# Fitting a minibinder to Immunity protein 53

A methionine juts from a beta sheet, its greasy side chain ringed by polar and acidic neighbors. It marks a site on Immunity protein 53 of a polymorphic toxin system from Comamonadaceae, the target of a 67-residue helical minibinder.

Target sequence: MALDYLEFDYSEDEEGTGTWDAMACVKAERVPALAAEIEAVLRWASQKFSGRQGAVEDGFDWDYDLQAQDDDGEPLAARFDKAEGKLTLQASATGRTSVNLSLSGSAHFGDALREKFDIED

Starting binder: SLSQTARQLANLLIARAELIARRGGKFERERFRAFSEIVIRKAREQVSPEEVAAIEALAERLYRELQ

Structure prediction before any mutation:
Amino acid sequence: MALDYLEFDYSEDEEGTGTWDAMACVKAERVPALAAEIEAVLRWASQKFSGRQGAVEDGFDWDYDLQAQDDDGEPLAARFDKAEGKLTLQASATGRTSVNLSLSGSAHFGDALREKFDIED
Amino acid sequence: SLSQTARQLANLLIARAELIARRGGKFERERFRAFSEIVIRKAREQVSPEEVAAIEALAERLYRELQ
Repeated sequence: MALDYLEFDYSEDEEGTGTWDAMACVKAERVPALAAEIEAVLRWASQKFSGRQGAVEDGFDWDYDLQAQDDDGEPLAARFDKAEGKLTLQASATGRTSVNLSLSGSAHFGDALREKFDIED
Repeated sequence: SLSQTARQLANLLIARAELIARRGGKFERERFRAFSEIVIRKAREQVSPEEVAAIEALAERLYRELQ
């Protein structure tokens, strides 16, 4: 599954935990499409790795952080409801909406992520 | 003043540092270093060398504050 907005950059810590960081900055008209893409990634991860969300150092397989801000750096609402599989992403009323999705995970999570979304490191 | 793109990149660094400060954790500071290298790489492609230097200085200041 190819991604239209999210381009992940990979890094790895000394203990082998991977981090995939994606950034996007879009006009309000594109926010629904960006939100759908983020939702697809988080839905997939939550379902594929059901019960495995948590810190890799605690024995889990994946976790995430999602942040959004406007052009002035003021926070915009960005939340994923795991039970409903729904993303809320507030669009900037006057400018662009910037998001950062950070995934962290084990090697097993990384293999699955790269295969699912056609990600190259 | 900084260009709009440079401000956006700086704001990403600040937002990430604030998140890490709230969550804590030893490994989150190491991830900030990796994240900032990504932002700086993107800055080199998109903004002036003076703006890149400002972003590098900001990243270094934020990293020290997270110790």

That methionine is the target's M23, and the binder's first two helices lie against it. Each variant makes one replacement in the binder and is compared with the running best, initially the starting design. All structures and binding effects here are computed, not measured.

## L12K

Problem: Is the L12K variant predicted to strengthen or weaken binding?

Solution: It is predicted to weaken it. The binder's L12, on helix 1, rests against target M23, and with lysine there the binder has no reliable placement. A charge probably makes a poor partner for the nonpolar methionine.

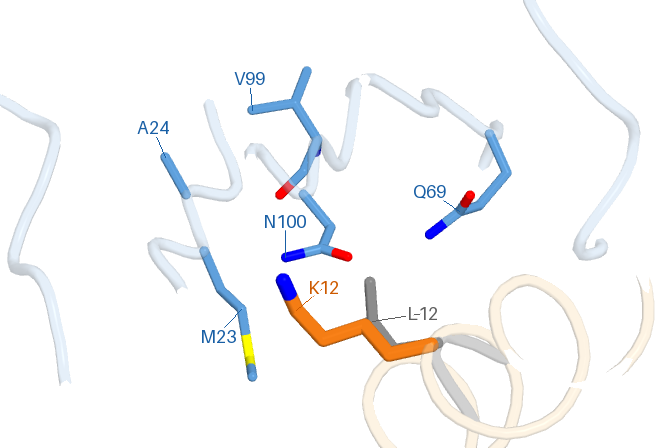
L12K laid onto the earlier pose, with the old side chain gray, the new one orange, and target residues including M23, V99 and N100 blue. In every panel, a dashed line is a polar contact in that particular model; the text counts only contacts that most of the models share.

## Q8E

Problem: Is this binder improved by Q8E?

Solution: It appears so, with a large predicted gain. On helix 1, Q8 hydrogen bonds to target D71 and R96. Glutamate forms a salt bridge with R96 and touches target C25, which seems to outweigh sitting near the negative D71. Elsewhere, binder R31 gains a salt bridge to target D13, while binder Q4 loses its hold on D71 and R96, and binder I38 leaves target D21. Q8E is carried forward.

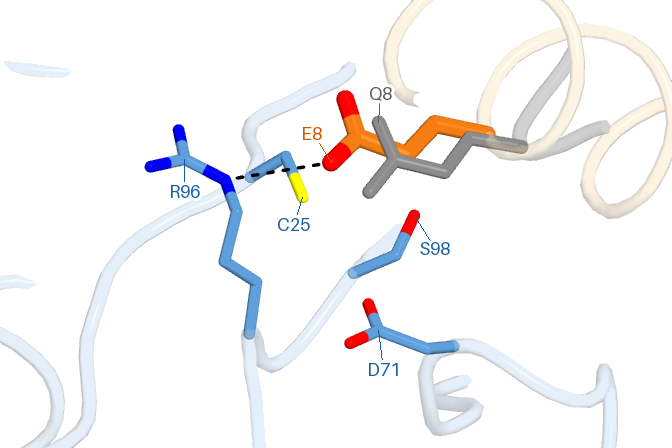
Q8E beside target C25, D71, R96 and S98.

## R23Y

Problem: Can the R23Y variant out-bind the running best?

Solution: No, it is predicted to fall far short. R23, on the binder's first helix, forms a salt bridge with target D65. Tyrosine has no positive charge to offer that acid, which may be why the variant finds no convincing pose.

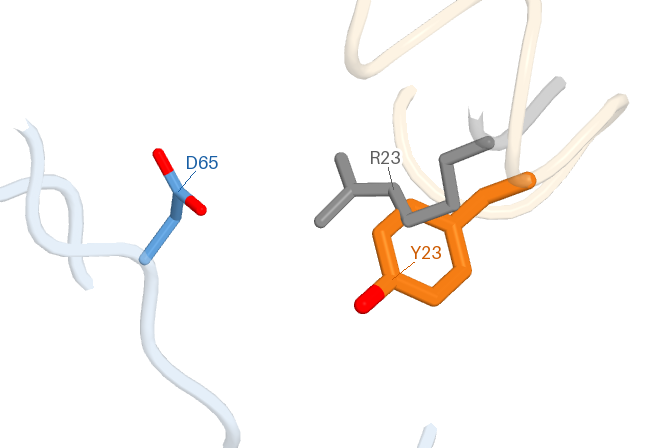
R23Y beside target D65.

## F27R

Problem: Would one expect the F27R variant to bind less well than the running best?

Solution: No, better binding is expected. F27, on helix 2, leans against target E15. Arginine forms salt bridges with target D13, E15 and E57 and a hydrogen bond to T17, although binder R31 gives up its bridge to D13. A long, positive side chain apparently suits this acidic patch better than an aromatic ring. F27R joins Q8E in the running best.

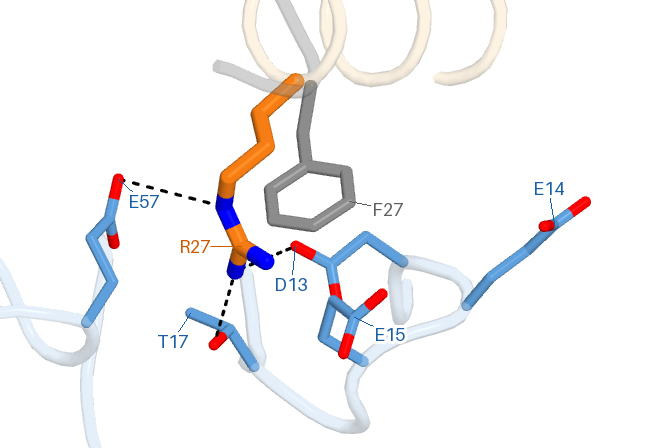
F27R among target D13, E14, E15, T17 and E57.

## A15T

Problem: How does the A15T variant fare against the running best?

Solution: It fares far worse in the prediction. A15 lies where helix 1 comes close enough for its backbone to hydrogen bond with target Q67. The threonine variant cannot be placed with confidence, perhaps because a branched side chain crowds this close approach. Threonine also favors helices less than alanine does.

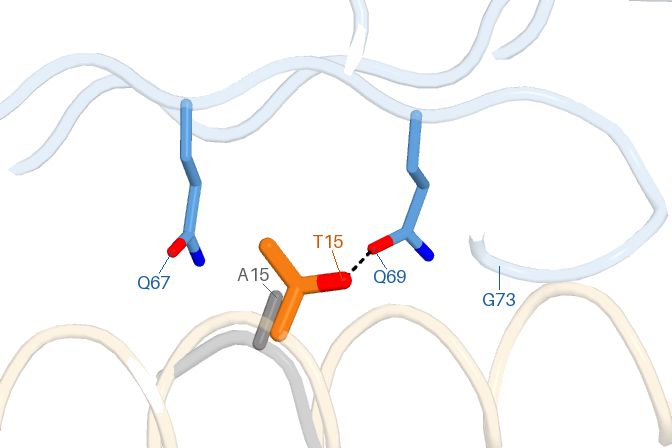
A15T near target Q67, Q69 and G73.

## R7H

Problem: Does R7H do anything to binding at all?

Solution: Yes, it sharply weakens predicted binding. In the running best, R7 on helix 1 hydrogen bonds to the backbone of target D71 and forms a salt bridge with D72. Histidine, shorter and mostly neutral, makes no lasting contact with the target. Binder E28 also ends up near target D65, a potentially repulsive pairing.

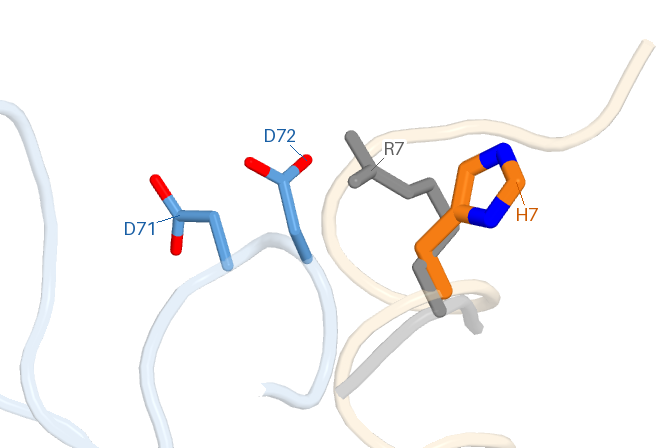
R7H beside target D71 and D72.

## A15E

Problem: Is the A15E variant predicted to bind more strongly or more weakly?

Solution: Much more weakly, according to the prediction. Alanine allows a backbone hydrogen bond to target Q67, whereas glutamate leaves the binder's position uncertain. As with threonine, extra bulk is a plausible cause, and negative charge near an acidic surface could add to it.

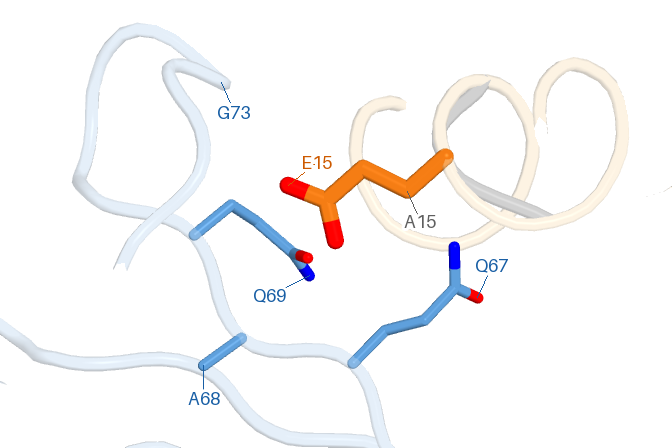
A15E laid onto the earlier pose, near target Q67, A68, Q69 and G73.

## R7L

Problem: Does R7L improve this binder?

Solution: It appears not; predicted binding worsens greatly. Leucine's side chain can reproduce neither arginine's hydrogen bond to target D71 nor its salt bridge with D72, and no dependable complex emerges. Together with R7H, this suggests that the target loop needs a partner with both reach and positive charge.

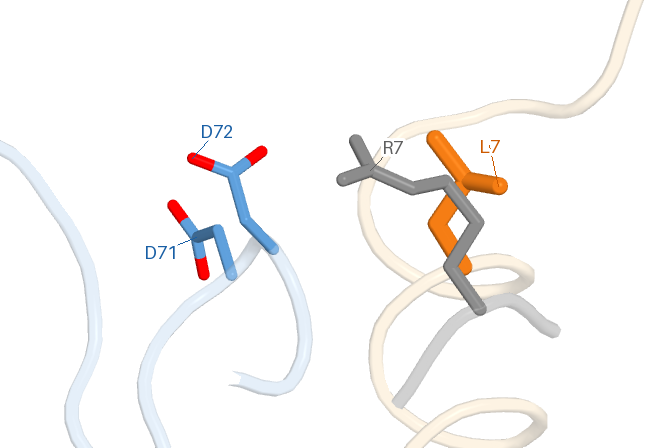
R7L beside target D71 and D72.

## K42N

Problem: Can the K42N variant out-bind the running best?

Solution: No, its computed binding falls well short. From helix 2, K42 forms a salt bridge with target D9 and lies against M23. The asparagine variant has no clear docking position. Its short, neutral side chain probably replaces neither lysine's charged tip nor its hydrocarbon stem.

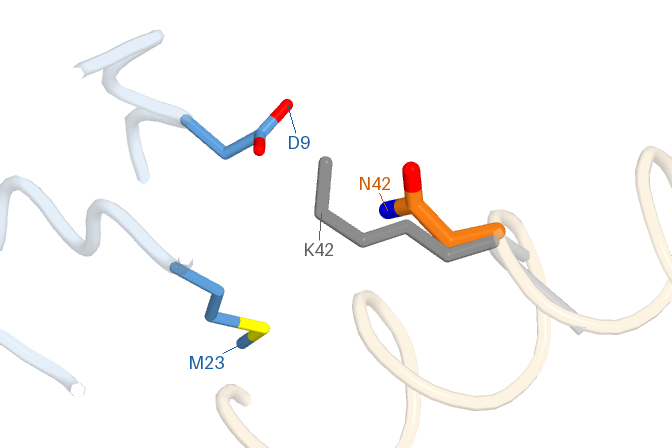
K42N laid onto the earlier pose, beside target D9 and M23.

## Q4E

Problem: Would one anticipate weaker binding from Q4E than from the running best?

Solution: Yes, weaker binding is predicted. Q4, early in helix 1, now only grazes target D71 and R96. Glutamate gains a salt bridge to R96, while binder R16 loses a hydrogen bond to target S102. These contacts do not fully explain the decline, though with binder E8 already paired to R96, another acid may have little to add.

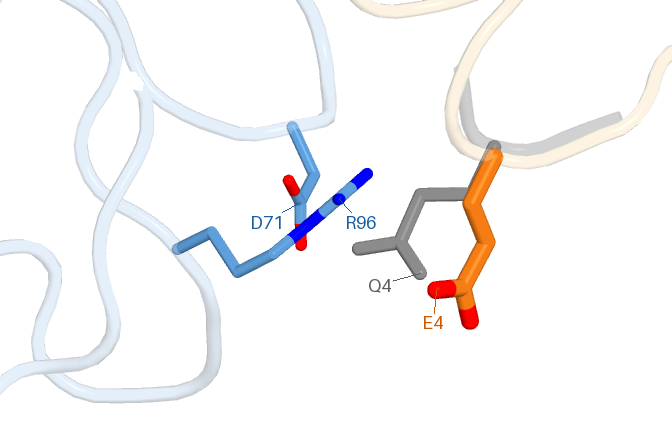
Q4E beside target D71 and R96.

## L19Y

Problem: How does L19Y compare with the running best?

Solution: It is predicted to fare much worse. Both leucine and tyrosine at this helix 1 position sit against target D65 and Q67, but the neighbors suffer. Binder A15, R16 and R23 lose their bonds to target Q67, S102 and D65, respectively, although binder R31 regains target D13. The larger ring may wedge the helix away from the sheet.

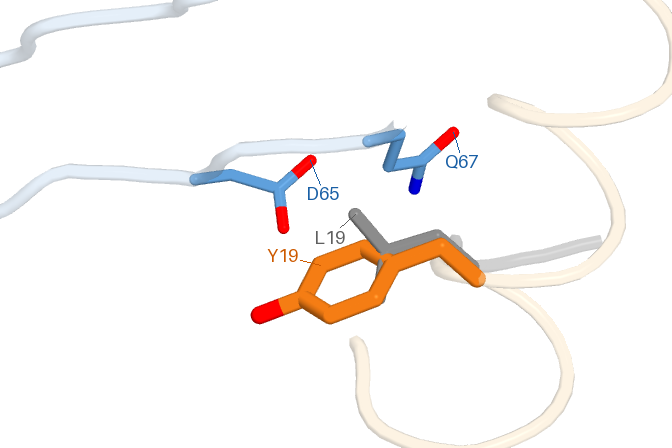
L19Y beside target D65 and Q67.

## N11H

Problem: Does N11H have any effect on binding?

Solution: Yes, it weakens modelled binding. N11, on helix 1, hydrogen bonds to the backbone of target D71 and nestles against G73. Histidine keeps these interactions, adds a hydrogen bond to the G73 backbone and touches target D72. The contacts do not account for the loss, a reminder that a busier interface need not be a better one.

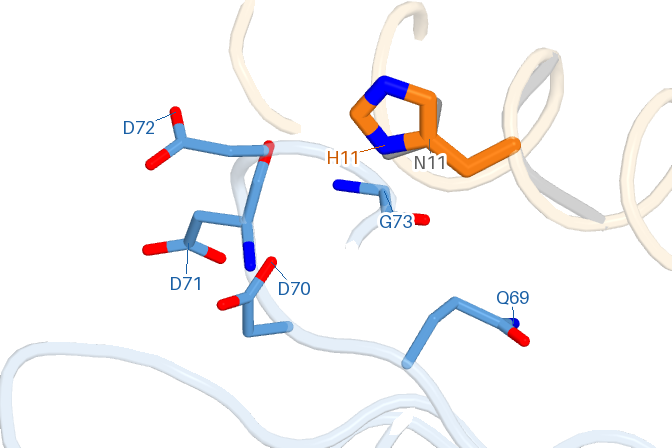
N11H alongside target Q69 through G73.

## R16L

Problem: Is R16L predicted to strengthen or weaken binding?

Solution: It is predicted to weaken it severely. In the running best, R16 reaches from helix 1 to form a salt bridge with target D21 and hydrogen bonds with N100 and S102. Leucine cannot supply that polar network, which likely explains why the variant's pose is unresolved.

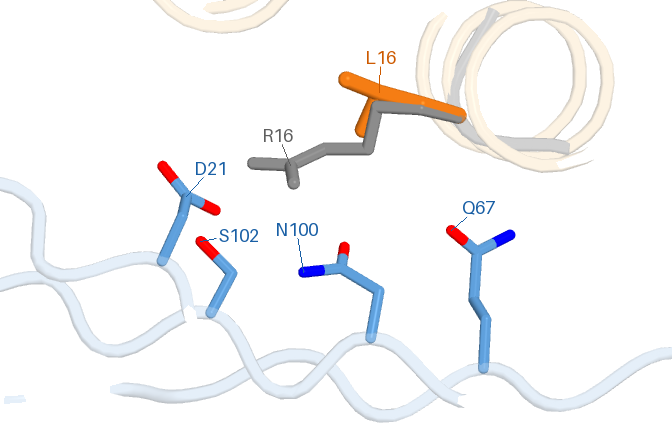
R16L laid onto the earlier pose, near target D21, Q67, N100 and S102.

## N11T

Problem: Is this binder improved by N11T?

Solution: It appears not; computed binding drops steeply. Threonine touches target Q69 but gives up asparagine's hydrogen bond to the D71 backbone and its contact with G73. Binder R16 also loses its bond to target S102. Given the histidine result too, asparagine's particular length and shape seem to matter at this loop.

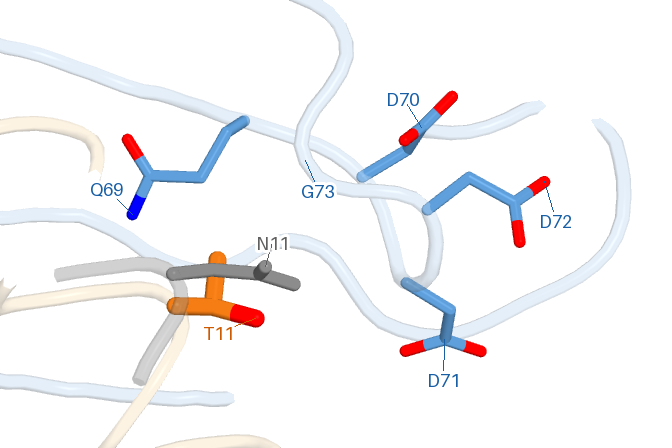
N11T alongside target Q69 through G73.

## L12E

Problem: Can the L12E variant bind more tightly than the running best?

Solution: No, it trails by a wide predicted margin. Glutamate puts a charge where leucine meets target M23, and no trustworthy arrangement of the two proteins results. Since lysine also does poorly, the difficulty is probably burying a charge of either sign.

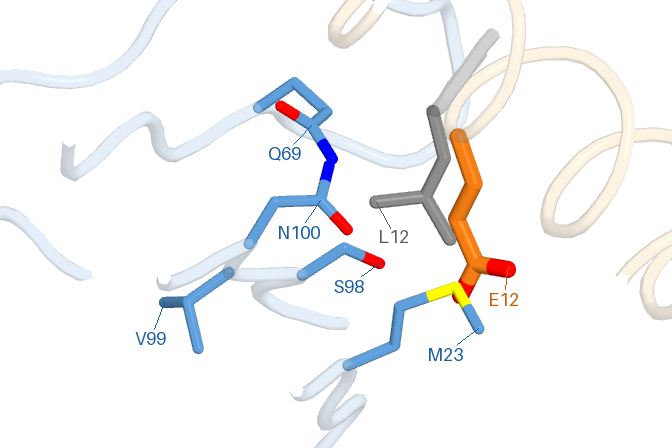
L12E near target M23, Q69, S98, V99 and N100.

## R16N

Problem: Would one expect R16N to bind less well than the running best?

Solution: Yes, far weaker binding is expected. Asparagine can form hydrogen bonds, but it lacks the charge and length with which arginine engages target D21, N100 and S102. As with leucine, the binding pose is in doubt, so polarity alone seems insufficient.

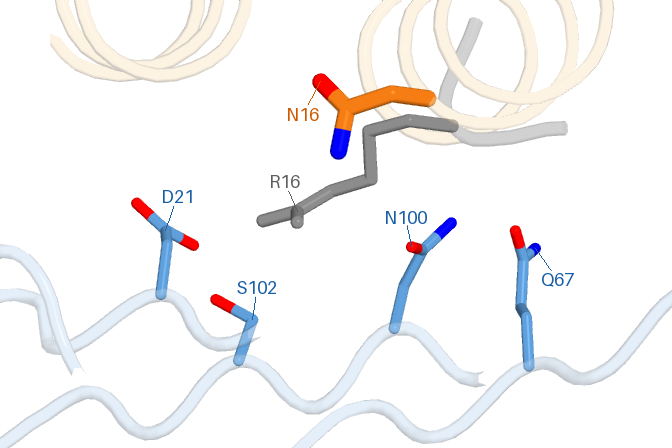
R16N near target D21, Q67, N100 and S102.

## L12F

Problem: How does the L12F variant fare against the running best?

Solution: It is predicted to fare better. Where leucine contacts only target M23, phenylalanine also spreads over C25, S98, V99 and N100. Binder I38 loses its contact with M23, but the ring's broader, uncharged coverage of the sheet appears to more than compensate. L12F is kept.

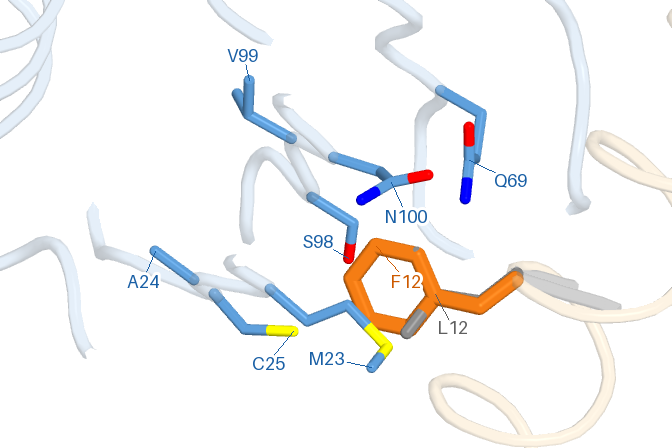
L12F among target residues including M23, C25, S98, V99 and N100.

## Q8E, L12F and F27R together

The best design overall carries these three replacements. It ranks far above the starting design, and its interface is predicted with confidence.

Final binder: SLSQTARELANFLIARAELIARRGGKRERERFRAFSEIVIRKAREQVSPEEVAAIEALAERLYRELQ

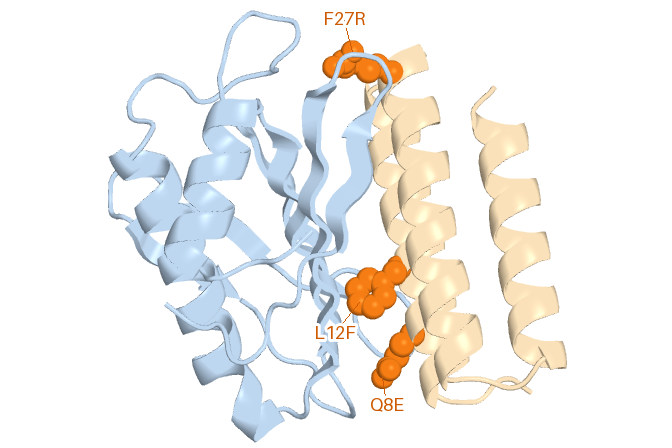
The final complex, with the target pale blue, the binder pale orange, and the side chains from Q8E, L12F and F27R as orange spheres.

## What this target wants from a binder

The predictions favor a nonpolar center over target M23. At binder position 12, phenylalanine does better than leucine, and either charge does worse. Binder F35 and V39 also cover the methionine, though no variant tests them.

Around that center, they favor long, positive side chains facing the target's acids. Binder R16 pairs with target D21, R23 with D65, R27 with D13 and E57, and K42 with D9. Arginine is also preferred at binder position 7, although its loop contacts do not appear in the final interface. Glutamate helps at binder position 8, opposite target R96, but hurts at position 4 despite reaching the same partner.

Where helix 1 runs close to the target, the predictions favor keeping binder N11, A15 and L19. They argue against extra bulk at those positions, threonine at 11, a charge at 12, and swapping the salt-bridging arginines or lysine for neutral residues.